# Designing a minibinder for phosphopantetheine adenylyltransferase

A glycine, having no side chain, leaves a shallow dip among the hydrophobic residues of one helix in the target, phosphopantetheine adenylyltransferase from Bifidobacteriaceae. A 65-residue minibinder lies across this helix and the neighboring loops. Every structure and outcome described here is computed, and none is measured.

Target sequence: MTIAVCPGSFDPVTNGHIDVITRCCRLFDEVHVVVAVNAMKKPLFTETERVDIIKHALADSGMTNYVVAWTDGLITDYCRKVDSPVIVKGLRQNGDYEAELGMALVNRHLAYVETMFLPANPVLEHISSSVVKDVARHGGDITGMVPDYVVPLLEKALR

Starting binder: QRYFPYDPDNADEVVDKLAKLFKKELKKGASYETLASILMEVAPYYEKGNEKAKEFLKEVAVSSN

This is the structural model for those sequences.
């Protein structure tokens, strides 16, 4: 049995995130979607709200082999707790790839955890939580960028 | 390469310097090898329980891409 950890801020979760998570569910026996809490950031949704949003979004995915959780520690500490050998992250062309690779090497050193990158689906590559929030703040239509469940929640949070 | 000598008596200060160096190198487009070498100098402070090291490593690990 191999558990993979998919970490992120997920503030909010996007259809890009869901695509990566569901592809991960098809590759591993179990996937832990782990909301990372950063004390130095002010999130739009609390960690428990983000966990609940992700659970609702995944309920319609057809996948069942996942756990949704949050952590205020290192992702690698979570990996060791659940005996996961691998972090899986989506990779977008405009991401901080060098920083991601640098952190991957450090995570291997700290916890003997490998990092795998799944290329973003090209049609979803432009979608990030920051872009979604920016579009919504300016009254734009976010349908198709996030799970349908998220749309009214995000519009209410940003009113 | 060693950017700052290991100094557990001044851990917070050294970690702050390493964090500033990381952000500077990232902005300059440094390679992942350079970025990893800086983070690897933070790791011993984290392993000894330094909270600034923990928070910095968490910050770098958080995906906002």
């Amino acid at each position: 049995m191999t558990i993979a950890v998919c970490p992120g801020s997920f503030d909010p979760v996007t259809n890009g995130h869901i695509d990566v998570i569901t592809r991960c569910c098809r590759l591993f026996d179990e996937v832990h979607v782990v909301v990372a809490v950063n004390a130095m950031k002010k999130p739009l949704f609390t960690e428990t709200e983000r966990v609940d949003i992700i659970k609702h979004a995944l309920a319609d995915s057809g996948m069942t082999n996942y756990v949704v959780a949050w952590t205020d520690g290192l992702i690698t500490d979570y990996c060791r707790k659940v005996d996961s050998p691998v972090i899986v992250k989506g990779l977008r062309q405009n991401g901080d790839y060098e920083a991601e690779l640098g952190m991957a090497l450090v995570n291997r050193h700290l916890a003997y955890v490998e990092t795998m990158f799944l290329p973003a689906n090209p049609v979803l590559e432009h979608i990030s939580s920051s872009v979604v929030k920016d579009v919504a703040r300016h009254g734009g239509d976010i349908t198709g960028m996030v799970p349908d469940y998220v749309v009214p929640l995000l519009e209410k949070a940003l009113r | 390469q060693r950017y700052f000598p290991y100094d557990p008596d001044n851990a917070d200060e050294v970690v702050d310097k390493l964090a500033k160096l990381f952000k500077k190198e990232l902005k300059k487009g440094a390679s992942y090898e350079t970025l990893a070498s800086i983070l690897m100098e933070v790791a011993p402070y984290y392993e000894k329980g330094n909270e600034k090291a923990k928070e910095f490593l968490k910050e770098v690990a958080v995906s906002s891409n």

That glycine is the target's Gly102, and the binder's Ala36 rests against it. Nearby on binder helix 2, Tyr32, Leu35, Leu39 and Met40 cover the target from Glu98 to His109, while binder helix 3 reaches the target's Asp72 to Leu74 loop and Lys89. Each variant is made from the best binder so far, called the template, and compared with it.

## Binder helix 2 and the target surface

The first variant changes tyrosine 32 to phenylalanine, methionine 40 to isoleucine and valine 62 to threonine. Its affinity is estimated to be far lower than the template's. In the template, Tyr32 lies against the target's Glu98, Leu101 and Leu105, Met40 against its Val106 and His109, and Val62 against its Ala36. The variant has no reliable modelled placement, so the loss cannot be traced to one substitution.

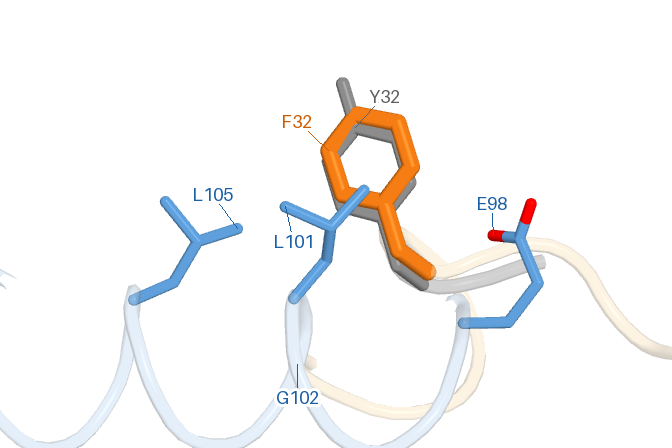
Tyrosine 32 to phenylalanine, with the old side chain gray, the new one orange, and target Glu98, Leu101, Gly102 and Leu105 blue. In every panel, a dashed line is a polar contact in that particular model; a bond that most other predictions lack is treated as absent in the text.

Next come leucine 26 to isoleucine and tyrosine 46 to lysine. Against the template, this variant is predicted to bind far more weakly. Leu26 only grazes target Ala99, whereas Tyr46 rests on target Leu74 and hydrogen-bonds to target Asp77. Losing the tyrosine seems the likelier cause, but the substitutions come together and yield no dependable complex.

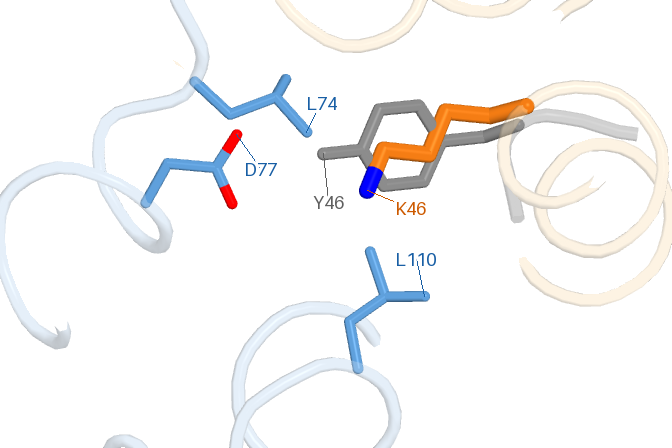
Tyrosine 46 to lysine, beside target Leu74, Asp77 and Leu110.

Changing phenylalanine 22 to tyrosine and leucine 35 to lysine greatly decreases predicted affinity. The template's Phe22 just reaches target Ala99, while Leu35 sits against both Glu98 and Ala99 of the target. Where the altered binder would sit is uncertain, and this pair alone cannot separate the added hydroxyl from the added charge.

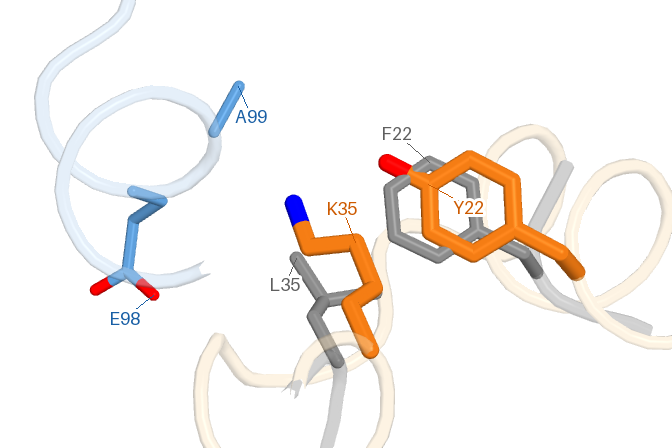
Leucine 35 to lysine and phenylalanine 22 to tyrosine, near target Glu98 and Ala99.

## The target's Leu74 loop and the helix beside it

With lysine 23 to glutamate and alanine 61 to glutamine, computed affinity comes out far ahead of the template's. Binder position 23 has no lasting target contact in either form. Ala61 touches target Met103 and hydrogen-bonds through its own backbone to target Lys89. Gln61 keeps that bond, adds hydrogen bonds to the backbone of target Gly73 and Ile75, and nestles against target Leu74 and Ile75. The binder's Leu57 also settles onto that leucine.

Glutamine plausibly helps because it is long enough to bring an amide to backbone groups that alanine cannot reach. Both substitutions enter the template.

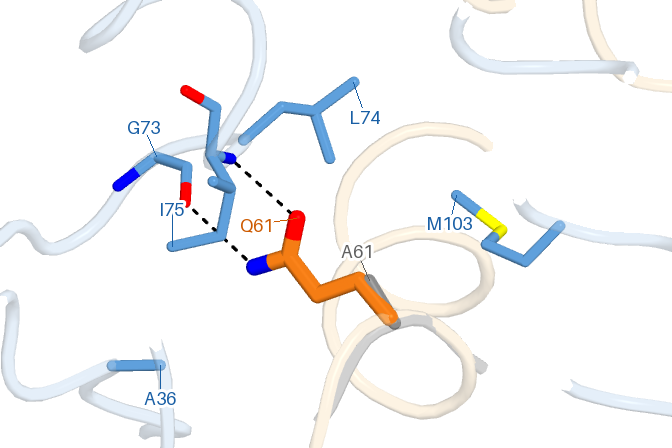
Alanine 61 to glutamine, among target Gly73, Leu74, Ile75 and Met103.

Think of tyrosine 32 to asparagine as a predicted downgrade to binding. Asn32 still meets target Glu98 and Leu101, but loses the contact with target Leu105 and the backbone hydrogen bond to Glu98. A short polar side chain probably covers these leucines less well than an aromatic ring.

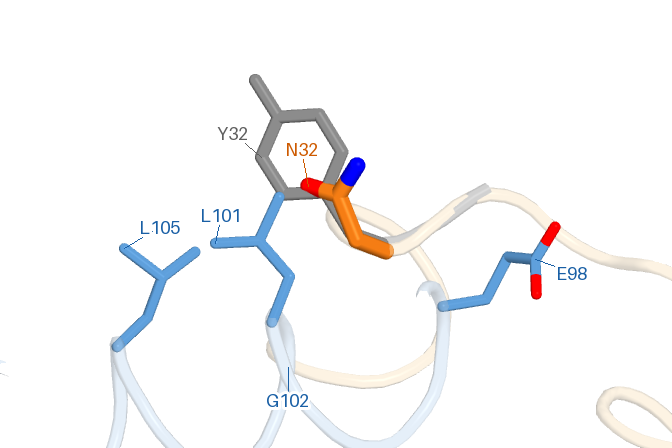
Tyrosine 32 to asparagine, beside target Glu98, Leu101 and Leu105.

A variant combining methionine 40 to leucine, glutamate 55 to glutamine and glutamine 61 to alanine has an estimated affinity far below the template's. Leu40 keeps methionine's partners, and position 55 remains at the fringe of the interface. Ala61, however, gives up the bonds to target Gly73 and Ile75, and binder Leu57 leaves target Leu74. Since the binder's Glu23 is still present, this points toward Gln61 as the source of the earlier gain.

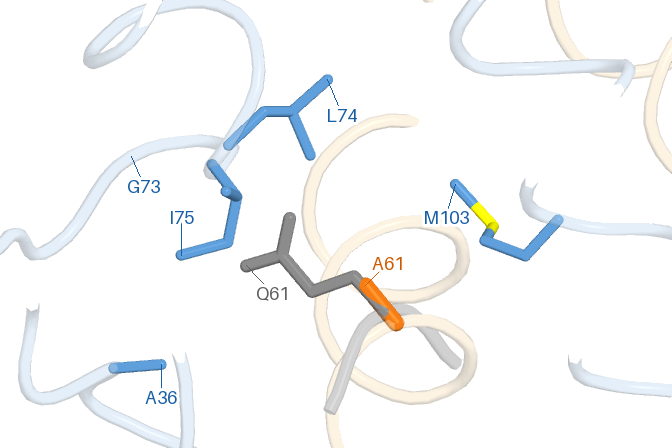
Glutamine 61 to alanine, with target Gly73, Leu74, Ile75 and Met103.

Now set alanine 36 to leucine plus glutamine 61 to isoleucine against the template: the variant is expected to bind far more weakly. Binder Ala36 lies against target Gly102 and Leu105, and leucine adds bulk there. Isoleucine cannot make glutamine's side-chain hydrogen bonds. Without a trustworthy model of the complex, the share of each substitution is unknown.

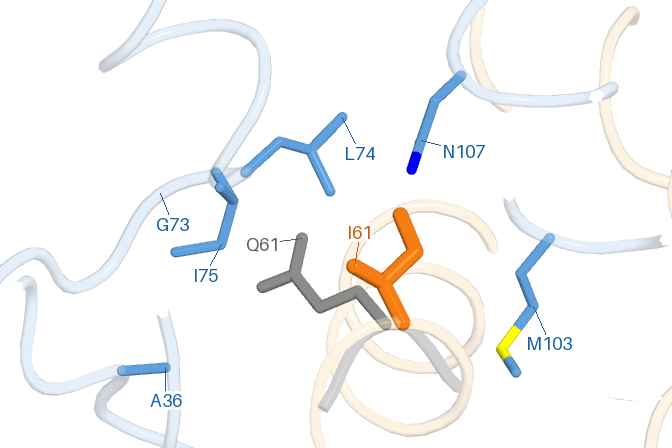
Glutamine 61 to isoleucine, with target Gly73, Ile75, Met103 and Asn107.

## The two ends of the target's Gly102 helix

Changing methionine 40 to tyrosine leaves predicted affinity about the same. The ring keeps the contacts with target Val106 and His109 and adds one with target Leu105. There appears to be room for a larger side chain, but the extra contact brings no clear benefit, and the template keeps Met40.

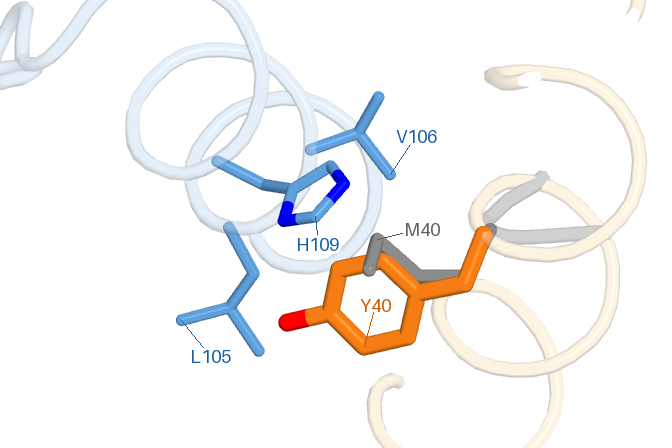
Methionine 40 to tyrosine, beside target Leu105, Val106 and His109.

For leucine 35 to lysine alone, modelled affinity comes out far behind the template's. Lys35 forms a salt bridge with target Asp96 and stays against target Glu98, but loses target Ala99. Lysine may look attractive beside two acidic residues, yet the salt bridge apparently fails to repay the lost hydrophobic packing and the cost of drawing a charge partly out of water.

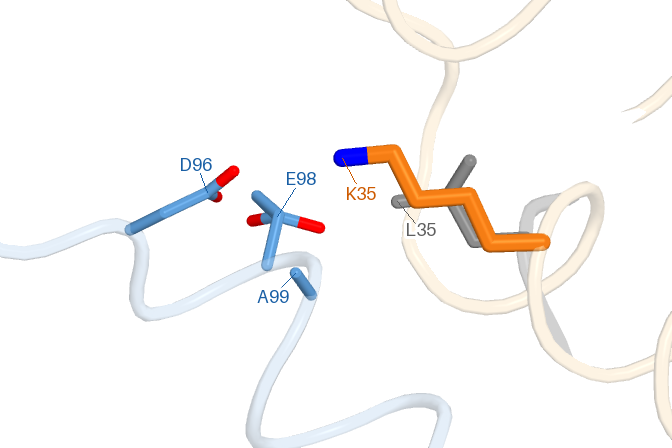
Leucine 35 to lysine, near target Asp96, Glu98 and Ala99.

Phenylalanine 22 to tyrosine, by itself, counts as a predicted upgrade. In this template Phe22 makes no persistent target contact, and Tyr22 only brushes target Ala99, so the contacts do not explain the gain. The result does suggest that Lys35 was the liability when the two were paired. Tyr22 joins the template.

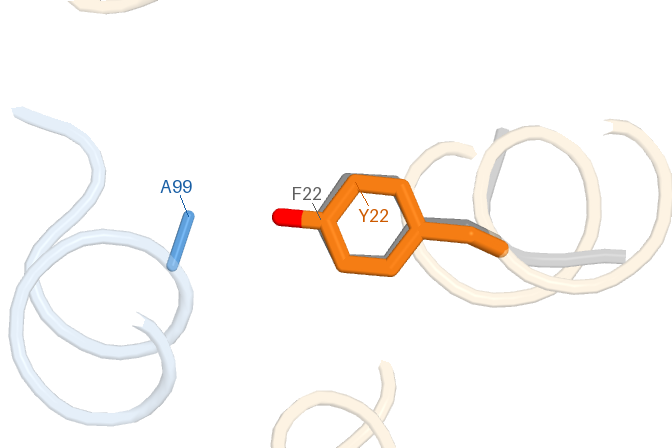
Phenylalanine 22 to tyrosine, near target Ala99.

## Binder helices 2 and 3 across the site

With glutamate 47 to arginine and glutamine 61 to glutamate, affinity is estimated to be lower than the template's. Position 47 trades packing against target Leu110 for a hydrogen bond to the backbone of target His109. Glu61 keeps bonds to target Ile75 and Lys89 but loses target Gly73 and Leu74, while binder Lys58 picks up target Val37 and Leu74. A charged glutamate cannot donate hydrogen bonds as an amide does, which may matter here, though Arg47 could also contribute.

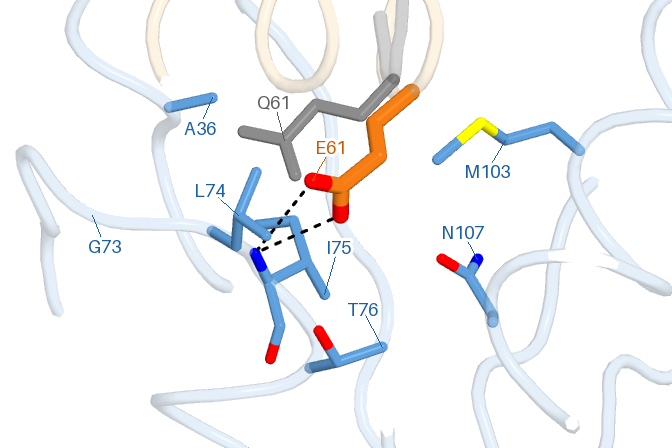
Glutamine 61 to glutamate, among target Gly73, Ile75, Thr76 and Asn107.

Pair tyrosine 32 to asparagine with lysine 58 to isoleucine, and the variant is predicted to bind more weakly than the template. This time Asn32 hydrogen-bonds to target Glu98 through both backbone and side chain, but it again misses target Leu105. Ile58 lies against target Asn38, Gly73 and Leu74 and lacks lysine's bond to the backbone of target Asp72. Binder Gln61 also loses target Lys89, and binder Val62 loses target Gly8, so several losses may add up.

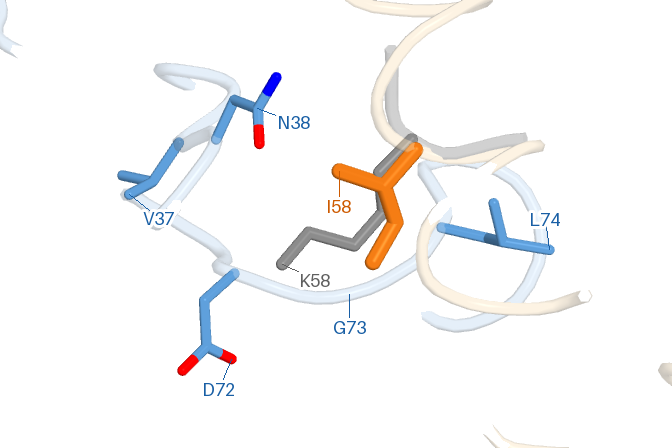
Lysine 58 to isoleucine, beside target Asn38, Asp72, Gly73 and Leu74.

Introducing glutamate 23 to lysine, glutamate 47 to lysine and glutamine 61 to serine decreases computed affinity. Position 23 still has no stable partner on the target, and Lys47 only skims target His109 and Leu110. Ser61 behaves like alanine, touching target Met103 and keeping the backbone bond to target Lys89. Although polar, it seems too short to reach target Gly73 and Ile75. New contacts from binder Lys58 to target Val37 and Leu74 do not make up the difference.

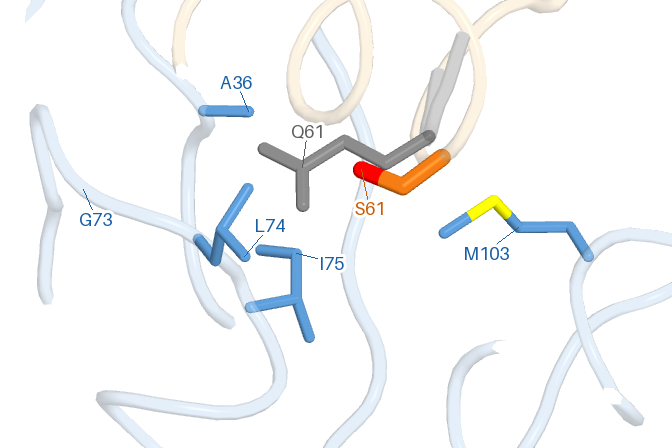
Glutamine 61 to serine, with target Gly73, Leu74, Ile75 and Met103.

When leucine 35 to lysine is made in the template carrying Tyr22, predicted affinity falls far behind. Here the lysine forms no salt bridge and scarcely reaches target Glu98 and Ala99. Binder Leu39 loses target Met103, and binder Gln61 loses its packing against target Ile75 and its bond to target Lys89. Leu35 may therefore help seat the whole binder.

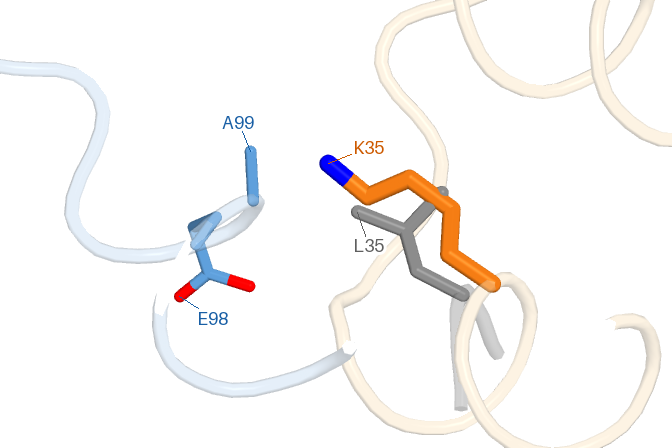
Leucine 35 to lysine, beside target Glu98 and Ala99.

Think of leucine 35 to lysine with glutamine 61 to valine as a large predicted downgrade. No convincing bound arrangement emerges, so there are no new contacts to read. Lys35 is already costly alone, and valine has no amide to offer the target's Gly73 and Ile75, but its separate effect is unknown.

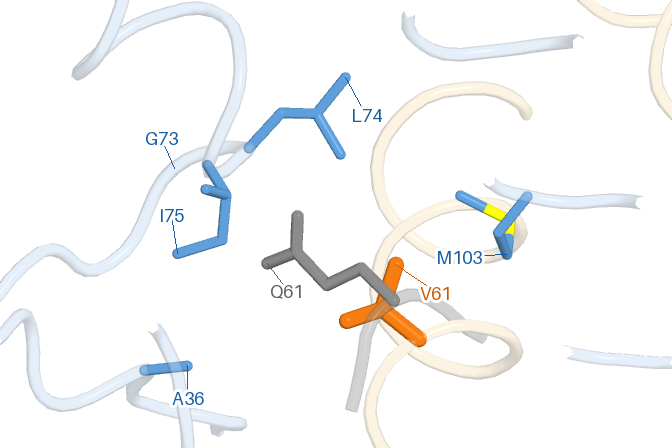
Glutamine 61 to valine, with target Gly73, Leu74, Ile75 and Met103.

The variant with glutamate 47 to lysine and glutamine 61 to serine has an estimated affinity far below the template's. Lys47 again makes only glancing contact, and Ser61 again misses target Gly73 and Ile75. Binder Leu57 and Val62 lose packing, although binder Lys58 gains target Leu74 and binder Glu59 forms a salt bridge with target Lys41. The same pair fares less badly when Lys23 is restored, which argues against Glu23 being the valuable partner of Gln61.

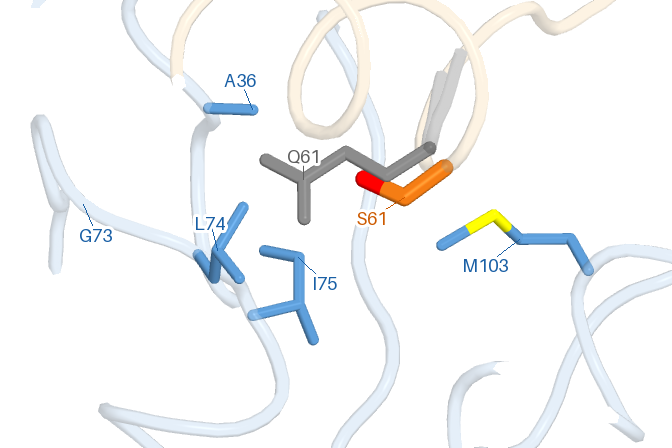
Glutamine 61 to serine, near target Ala36, Gly73, Leu74 and Ile75.

With methionine 40 to phenylalanine, leucine 57 to alanine and glutamine 61 to glycine, the variant is expected to bind far more weakly than the template. Phe40 retains target Val106 and His109, but Ala57 hardly reaches target Leu74, and Gly61 only grazes target Lys89 and Met103. Binder helix 2 also loses contacts, including Tyr46's bond to target Asp77, though its Ala43 gains target Leu110. Trimming two side chains from binder helix 3 probably leaves the target loop poorly covered.

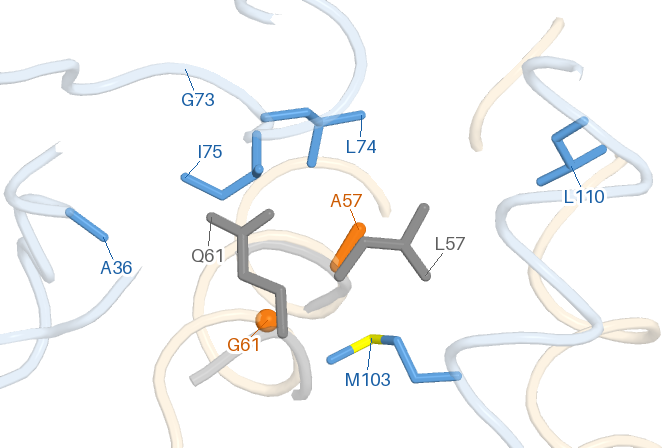
Glutamine 61 to glycine and leucine 57 to alanine, with target Gly73, Leu74, Ile75 and Met103.

## The glycine dip and the binder's C-terminal end

Introducing alanine 36 to glutamate, phenylalanine 56 to valine and valine 60 to alanine leaves modelled affinity essentially unchanged. Glu36 keeps the contacts with target Gly102 and Leu105, position 56 has no regular target partner, and position 60 still just brushes target Met103. Elsewhere, new hydrogen bonds to target Val37, Asn38 and Ala39 may offset lost contacts with target Gly73, Met103 and Leu110. None of these substitutions is kept.

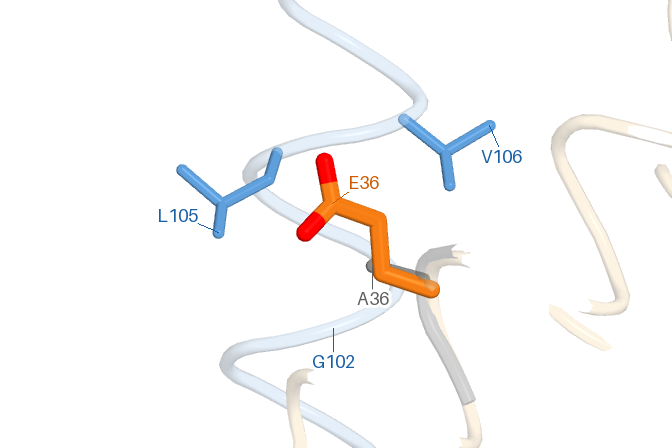
Alanine 36 to glutamate, beside target Gly102, Leu105 and Val106.

With alanine 36 to tyrosine, proline 44 to alanine and asparagine 65 to serine, predicted affinity comes out ahead of the template's. Tyr36 leaves target Gly102 and lies across target Leu105 and Val106, a hydrophobic surface suited to a ring. Asn65 only skims target Arg92, Ser128 and Ser129, whereas Ser65 hydrogen-bonds through its backbone to target His17.

Position 44 has no sustained target contact before or after, but removing a proline may relax binder helix 2. On that helix, Tyr46 gains target Leu110 and Glu47 bonds to target His109, although Glu33 comes near the like charge of target Glu98. The three substitutions share the credit, and all are kept.

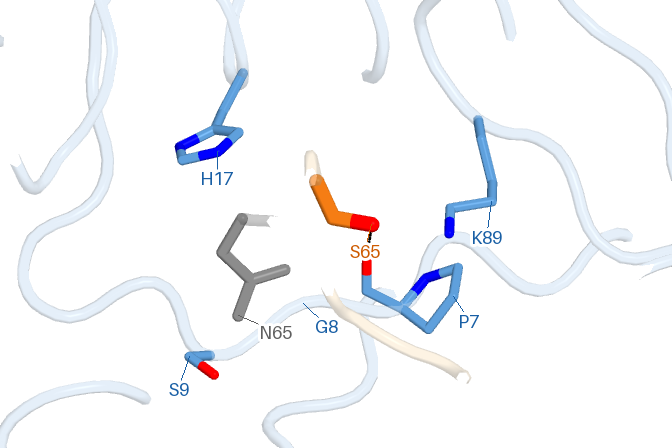
Asparagine 65 to serine, near target Pro7, Gly8, Ser9, His17 and Lys89.

## The whole interface

This last variant is the best overall, with a confidently modelled interface and a predicted affinity far above that of the starting binder. It carries Tyr22, Glu23, Tyr36, Ala44, Gln61 and Ser65.

Final binder: QRYFPYDPDNADEVVDKLAKLYEKELKKGASYETLYSILMEVAAYYEKGNEKAKEFLKEVQVSSS

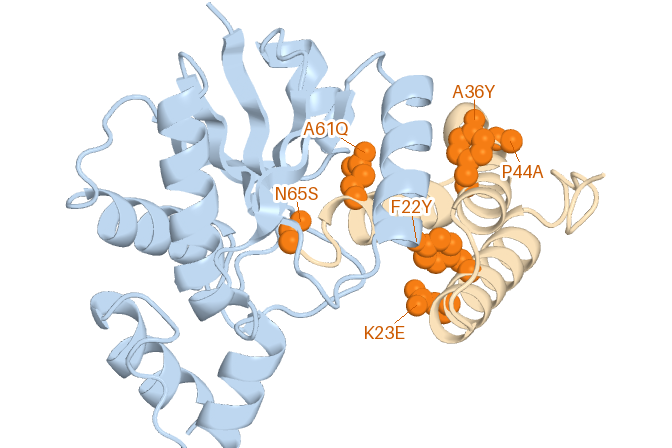
The final complex, with the target pale blue, the binder pale orange and the side chains that differ from the start as orange spheres.

The predictions favor a hydrophobic face on binder helix 2: a ring at 32 reaching target Leu105, leucine at 35 against target Glu98 and Ala99, and Leu39 and Met40 around target Val106. Tyrosine is tolerated at 40, fits at 36 in the company of Ala44 and Ser65, and helps at 22 for reasons the contacts leave unclear.

On binder helix 3, they favor glutamine at 61, although it is never changed alone. In the final model it hydrogen-bonds to target Ile75, Thr76 and Asn107, and through its backbone to target Lys89. Around it, the binder's Tyr46 and Lys58 cover target Leu74, and its Val62 meets target Pro7, Gly8, Ala36 and Ile75.

The predictions disfavor lysine at 35, even with a salt bridge, and asparagine at 32. They also disfavor every tested combination that replaces Gln61, whether with a short, branched or charged residue.